An asparagine sits midway along an exposed helix of this oomycete dynein light chain, with acidic residues toward one end, a lysine toward the other and a hydrophobic patch alongside. The binder facing it here is a nanobody. Its effects on binding are inferred from computed structures and ratings of their interfaces, and nothing has been measured.

The target: MSKAVKKDDVTVGALRIVHKDSSKEMEDLIVNSATNALKAYYKGEKNHFTEVAQQIKKELEDANDGCWHVVVGKSFGSFVTHEVKKMVYFFLGQIGFLVFRHG

The starting nanobody: EVQLAESGGGLVEPGGSLRLSCAASGRTSSIRLMGWGRQAPGKQRELVATISSEGRPMYVDSVKGRFTISRDNAKNTVYLQMNSLKPEDTAVYYCNALYIFPGDDVSLSWGQGTQVTVSS

Predicted complex (target, then binder):
Amino acid sequence: MSKAVKKDDVTVGALRIVHKDSSKEMEDLIVNSATNALKAYYKGEKNHFTEVAQQIKKELEDANDGCWHVVVGKSFGSFVTHEVKKMVYFFLGQIGFLVFRHG
Amino acid sequence: EVQLAESGGGLVEPGGSLRLSCAASGRTSSIRLMGWGRQAPGKQRELVATISSEGRPMYVDSVKGRFTISRDNAKNTVYLQMNSLKPEDTAVYYCNALYIFPGDDVSLSWGQGTQVTVSS
């Protein structure tokens, strides 16, 4: 699990979009934020998926108005309300991410 | 497979300006998003701005109105124009690129960083 980390090219696995209602621009921002946070987790800079979710939420709220919600885990069920064009559910490798704006 | 080289950092007085550059090389056709983060001493690296391949920027609130991100696709280079600099902008600024390897693997690369110091 712990590994020697080169400065640049740490991969987080394959992107798989399961479901989305978002613009391409929002999707790219969300995937960028999730990739960065998951890399920090794999490097040992974060120790819990809650910290991964917290970073994504902070970054999205710093750049966009509204309340963002983030669920991170290997397996979960969900049924949520979200604002139009403000939801992406995806995987990076084996790790799932549900990211949406509501409120 | 993507290498990033930042330049343009330096020492500047409060209220001053700097322009950072980030040149990407290697498998640049795989890049989906480029951007800048910064890390102040004793703090975690934080997002500053991103720009899509179509040129659409995003900024965090702390820099909106002061920083402008832009790109030159022909040179695979992204720029960060930083105006009205404040001491709290002091940090090492890192370029990043989000890209997809063959097989849909997603990765994010960071450059080596360029120091920006805002001080009297």

Positions are numbered sequentially along each chain, without an antibody numbering scheme. That asparagine is the target's N32, and the nanobody's CDR3 loop runs past it. CDR1 and CDR2 form salt bridges near the start of the helix, while the framework rests against a second helix. Every change is made to the nanobody, and each trial is compared with the baseline, the best design so far.

The first trial pairs N96D with S109H, both in CDR3. N96 hydrogen-bonds to the target's N32, while S109 has no lasting contact. Predicted affinity stays about level, and the baseline stands. Neither new residue engages the target steadily, but the nanobody's D105 gains a hydrogen bond to target T11, which may offset the lost one.

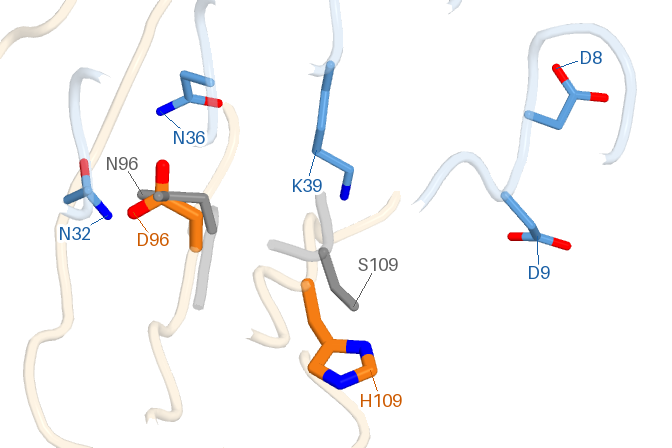
S109H and N96D near target N32, N36 and K39, with old side chains in gray, new ones in orange and target residues in blue. Each close-up shows one of several predicted models, with close polar atoms joined by dashes; the text goes by what most predictions agree on, which may be fewer bonds.

Next come L98K, D104R and D105L in CDR3. L98 lies against target V31, N32 and T35, D104 makes a backbone hydrogen bond with target L15, and D105 grazes target G13 and A14. By the model, this variant is far less likely to bind. It has no reliable placement on the target. A charged lysine on a partly hydrophobic surface is one suspect, though the loop also loses two acids.

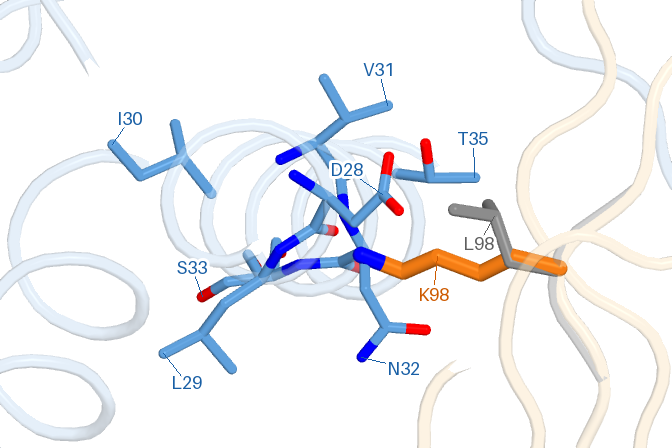
L98K, overlaid on the baseline pose, beside target D28, V31, N32 and T35.

Trial 3 combines L98N, Y99I and V106I. L98 covers the helix as before, and Y99 makes no steady contact. V106 nestles against target L15 and L92, its backbone bonded to target G13. Predicted affinity decreases. N98 only skims the helix, and I106 keeps L15 but trades L92 for T35. Thinner hydrophobic cover probably contributes.

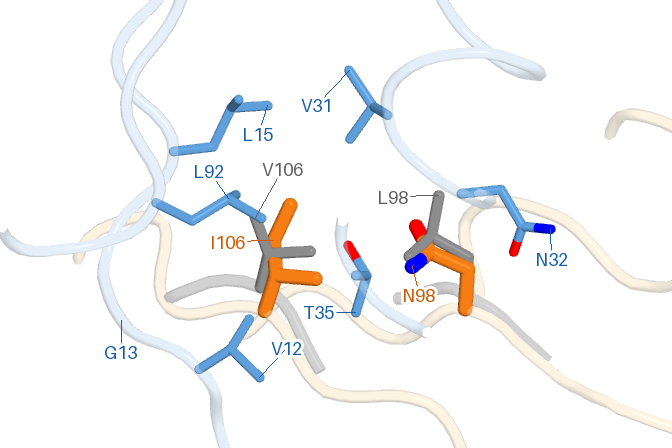
V106I and L98N with target L15, V31, N32, T35 and L92.

S109N alone replaces the CDR3 serine that has no lasting contact. The model finds this design more likely to bind, and it becomes the baseline. N109 only brushes target D8, D9 and K39, while neighboring L108 now reaches target N32. The loop may sit slightly better, but these contacts do not fully explain the gain.

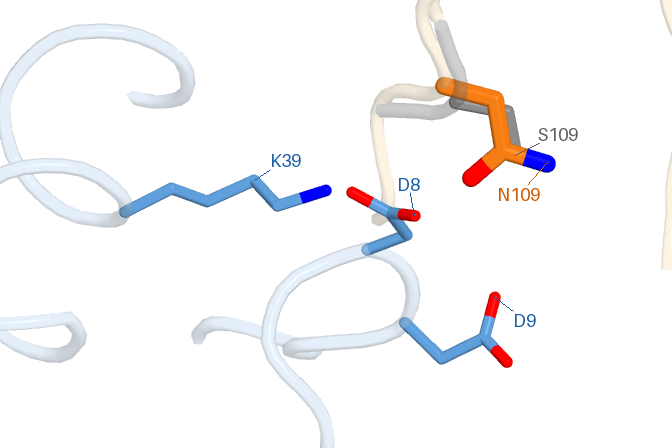
S109N beside target D8, D9 and K39.

Trial 5 makes Y59F in CDR2, with I100L and V106F in CDR3. Y59 lightly touches target D62 and A63, and I100 grazes target L15. V106 now fits among target V12, L15, T35 and L92. Predicted affinity falls sharply. F59 behaves much like the tyrosine, L100 loses touch, and F106 keeps its backbone bonds but lies against L15 and V31. The nanobody's R32 also loses its salt bridge to target E27. The ring may be too large for the valine's niche.

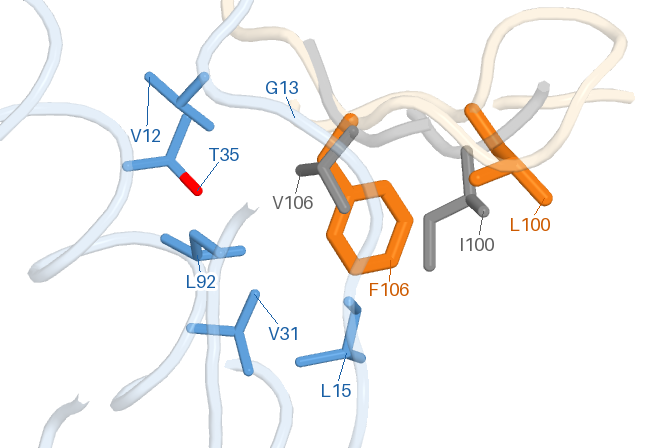
V106F and I100L with target V12, L15, V31, T35 and L92.

L98I, V106S and L108I follow. L98 and V106 hold the hydrophobic contacts just described, and L108 lies along target N32, T35 and N36, with a backbone hydrogen bond to target K39. Binding becomes much less likely in the model, which cannot settle on a pose. Serine removes hydrophobic bulk and the isoleucines branch close to the backbone, so any of the three could be responsible.

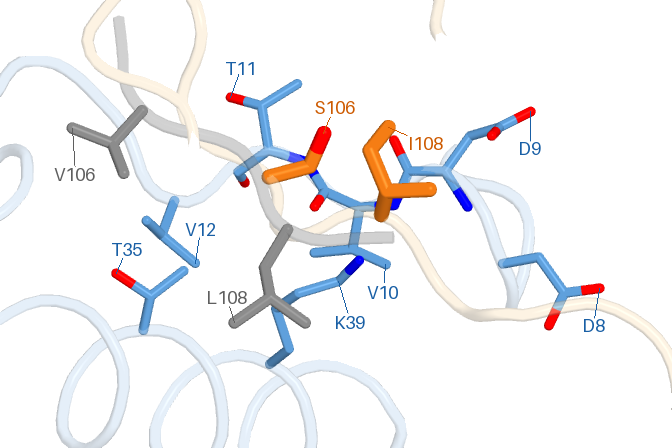
V106S and L108I, overlaid on the baseline pose, near target V12, T35 and K39.

Trial 7 is L98F alone, swapping the leucine over target V31, N32 and T35 for an aromatic ring. The result is a large decrease in predicted affinity. F98 keeps V31 and N32 but not T35. Farther off, the nanobody's R32 loses target E27 and its V60 loses target A63, suggesting that in this loop the ring disturbs the wider fit.

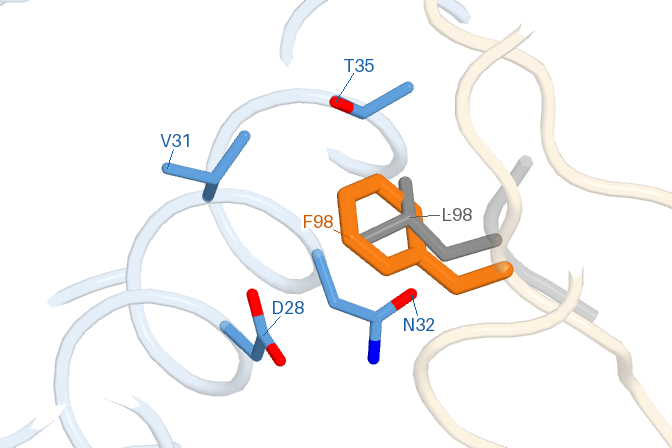
L98F against target D28, V31, N32 and T35.

Trial 8 changes the CDR3 neighbors S107D and L108S. S107 only skims target V10, T11 and T35, while L108 lies along the helix and bonds through its backbone to target K39. Predicted affinity increases, and both changes carry forward. D107 forms a salt bridge with K39. S108 keeps T35 and the backbone bond, and adds a hydrogen bond to target N36. Polar partners seem to suit this end of the helix, even though the nanobody's V106 loses target V12 and L92.

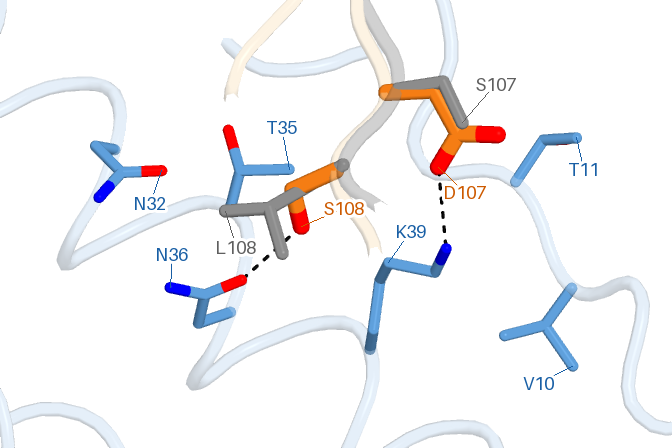
L108S and S107D with target T35, N36 and K39.

S108P then replaces that serine, with its hydrogen bonds to target N36 and K39. The modelled chance of binding drops steeply. P108 touches T35 and K39 and retains the backbone bond, but the N36 bond disappears and the nanobody shifts on the target. Leucine managed here without a hydroxyl, so proline's rigid backbone is probably part of the cost.

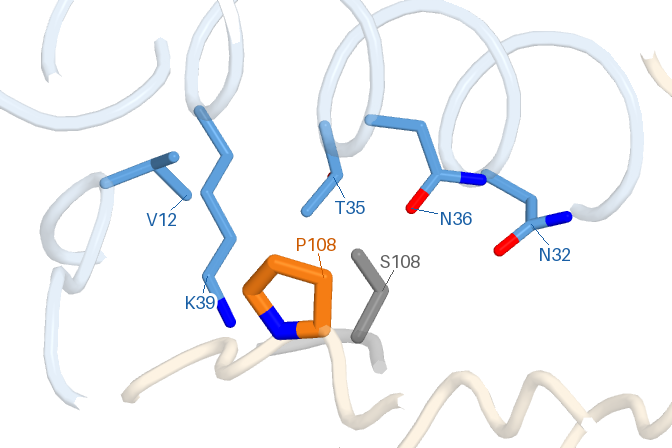
S108P beside target T35, N36 and K39.

Trial 10 brings together L98F, I100F and D105G. In this baseline L98 touches target V31 and N32, I100 grazes target L15, and D105 brushes target G13 and A14. The variant is more likely to bind, by the model, and takes over as the baseline. F98 extends to target D28, F100 rests properly against L15, and G105 stays in light contact.

The same L98F was costly on its own in an earlier baseline, and the salt bridge from R32 to target E27 is lost again here. Perhaps the smaller residue at 108 or the flexible glycine lets the loop accommodate the ring. No single change can claim the gain.

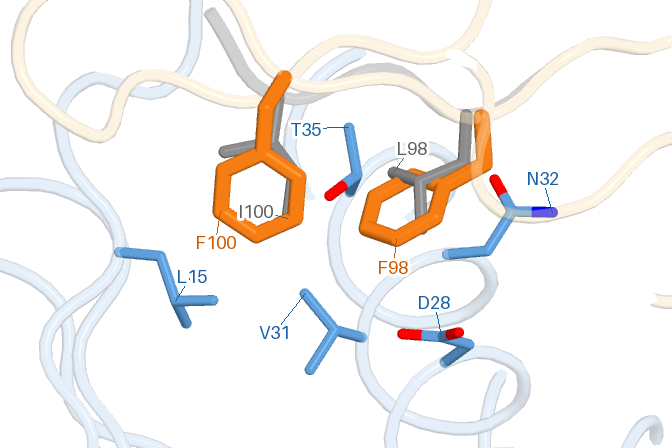
L98F and I100F with target L15, D28, V31 and N32.

Next are Y59E, F98T and D104W. Y59 lies at the fringe by target D62 and A63, F98 spans target D28, V31 and N32, and D104 bonds to the backbone of target L15. Predicted affinity decreases greatly. T98 hydrogen-bonds to N32 but leaves D28 and V31, and the nanobody's new E59 and W104 find no steady partner. Lost cover and a lost backbone bond plausibly outweigh the new polar contact.

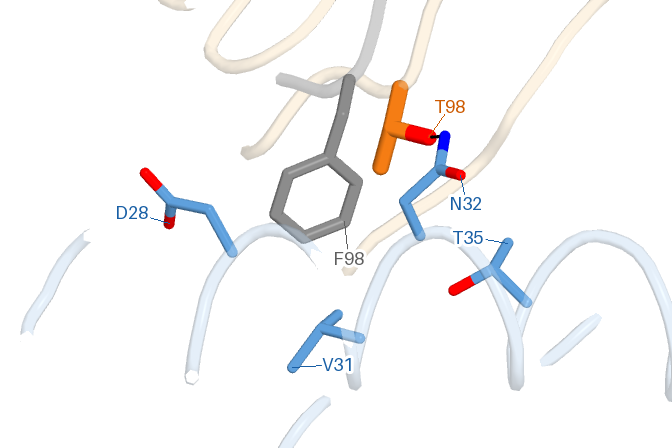
F98T beside target D28, V31, N32 and T35.

Trial 12 makes R32K in CDR1 and D107W in CDR3. R32 forms a salt bridge with target D28, despite lying near the positive target K24, and D107 pairs with target K39. The model makes binding far less likely. K32 scarcely reaches D28, and W107 only grazes target T11. Both salt bridges are gone, and it appears that keeping a positive charge cannot replace arginine's longer reach.

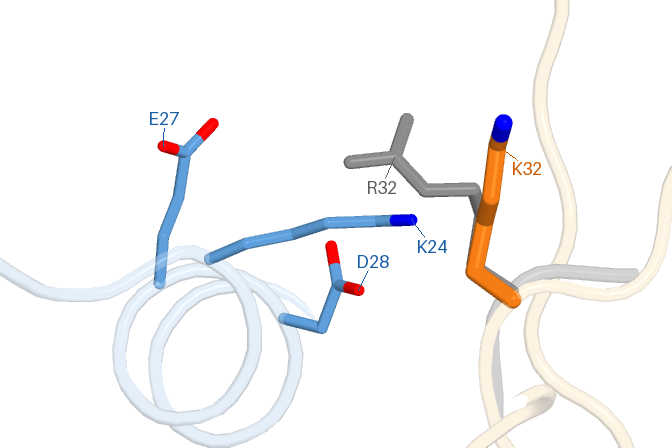
R32K near target K24, E27 and D28.

S108V arrives with N109D. S108 now hydrogen-bonds to target N32 and N36 as well as K39, which N109 just touches. A steep fall in predicted affinity follows, with no dependable pose. Valine cannot make the serine's side-chain bonds, and the new aspartate may be repelled by target D8 and D9.

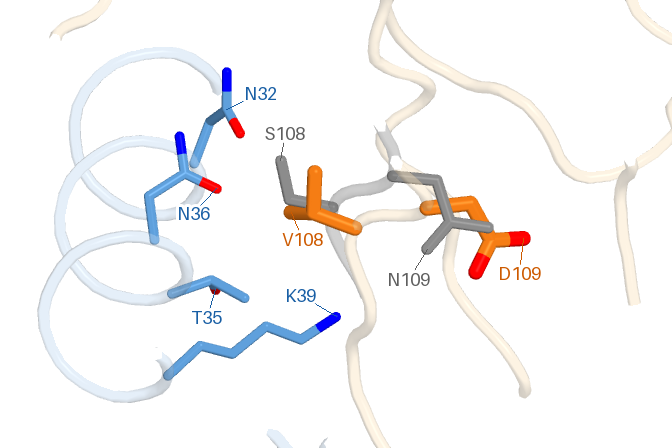
S108V and N109D with target N32, T35, N36 and K39.

R32P and D107P replace the residues that form salt bridges with target D28 and K39. This design is much less likely to bind in the model, and its placement is uncertain. Prolines remove both charges and constrain both loops, and the two effects cannot be separated.

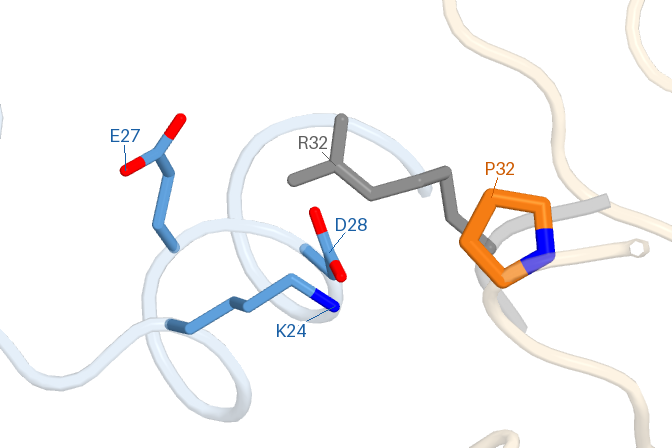
R32P, overlaid on the baseline pose, near target K24, E27 and D28.

R32Y changes only the arginine paired with target D28. Predicted affinity goes down. Y32 lies against target K24 and D28 but cannot form a salt bridge. That bridge thus seems worth more than the ring's contact and relief from K24's like charge.

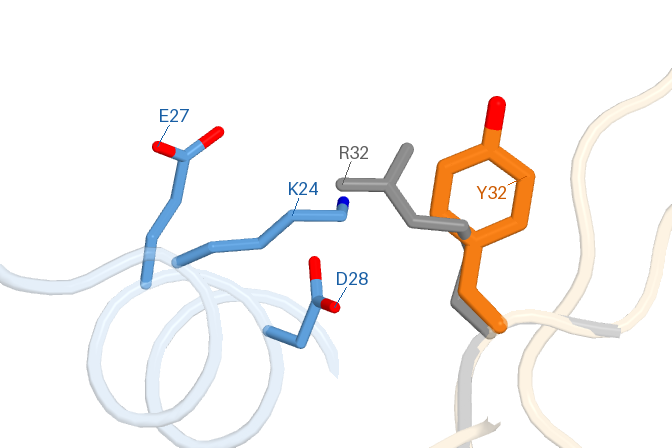
R32Y beside target K24, E27 and D28.

Trial 16 combines F98Y, F100N and D107E. F98 covers target D28, V31 and N32, F100 rests on target L15, and D107 pairs with target K39. By the model, binding is far less likely, and no convincing pose emerges. An added hydroxyl, a polar residue by L15 or a longer acid could each upset the fit.

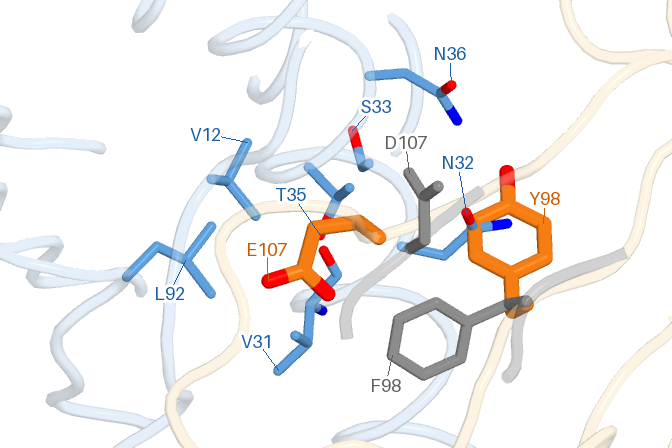
F98Y and D107E, overlaid on the baseline pose, near target V31, N32, T35 and N36.

The best design is the one from trial 10, carrying L98F, I100F, D105G, S107D, L108S and S109N, all in CDR3. It has a confidently modelled interface and is predicted to be far more likely to bind than the start.

Its sequence: EVQLAESGGGLVEPGGSLRLSCAASGRTSSIRLMGWGRQAPGKQRELVATISSEGRPMYVDSVKGRFTISRDNAKNTVYLQMNSLKPEDTAVYYCNAFYFFPGDGVDSNWGQGTQVTVSS

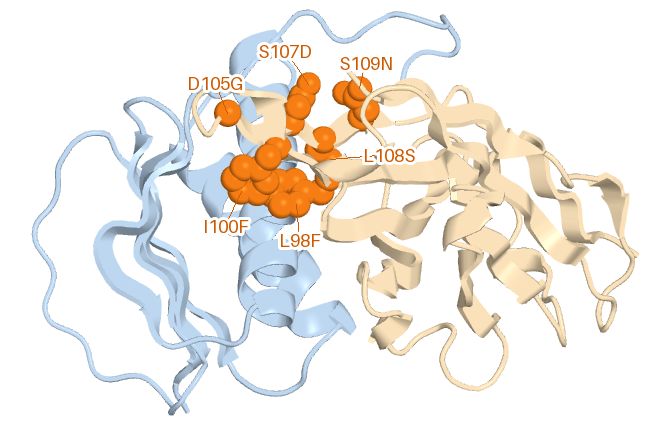
The final complex, with the target in pale blue, the nanobody in pale orange and the changed side chains as orange spheres.

The predictions favor a binder that matches the helix along its length: arginine at 32 for target D28, aspartate at 107 for target K39, and a small hydrogen-bonding serine at 108 for target N32 and N36. Asparagine is preferred to serine at 109. Target V31 and L15 call for hydrophobic cover from positions 98, 100 and 106, with valine at 106 and phenylalanines at 98 and 100, though the ring at 98 is favored only with the accompanying loop changes. The nanobody's R56, M58, V60, D61 and W110 also contact the target but were never varied.

The predictions argue against proline at 108, tyrosine at 32 and, with less certainty because the changes came in groups, polar residues at 98, 100 or 106 and anything that breaks the salt bridges to target D28 and K39.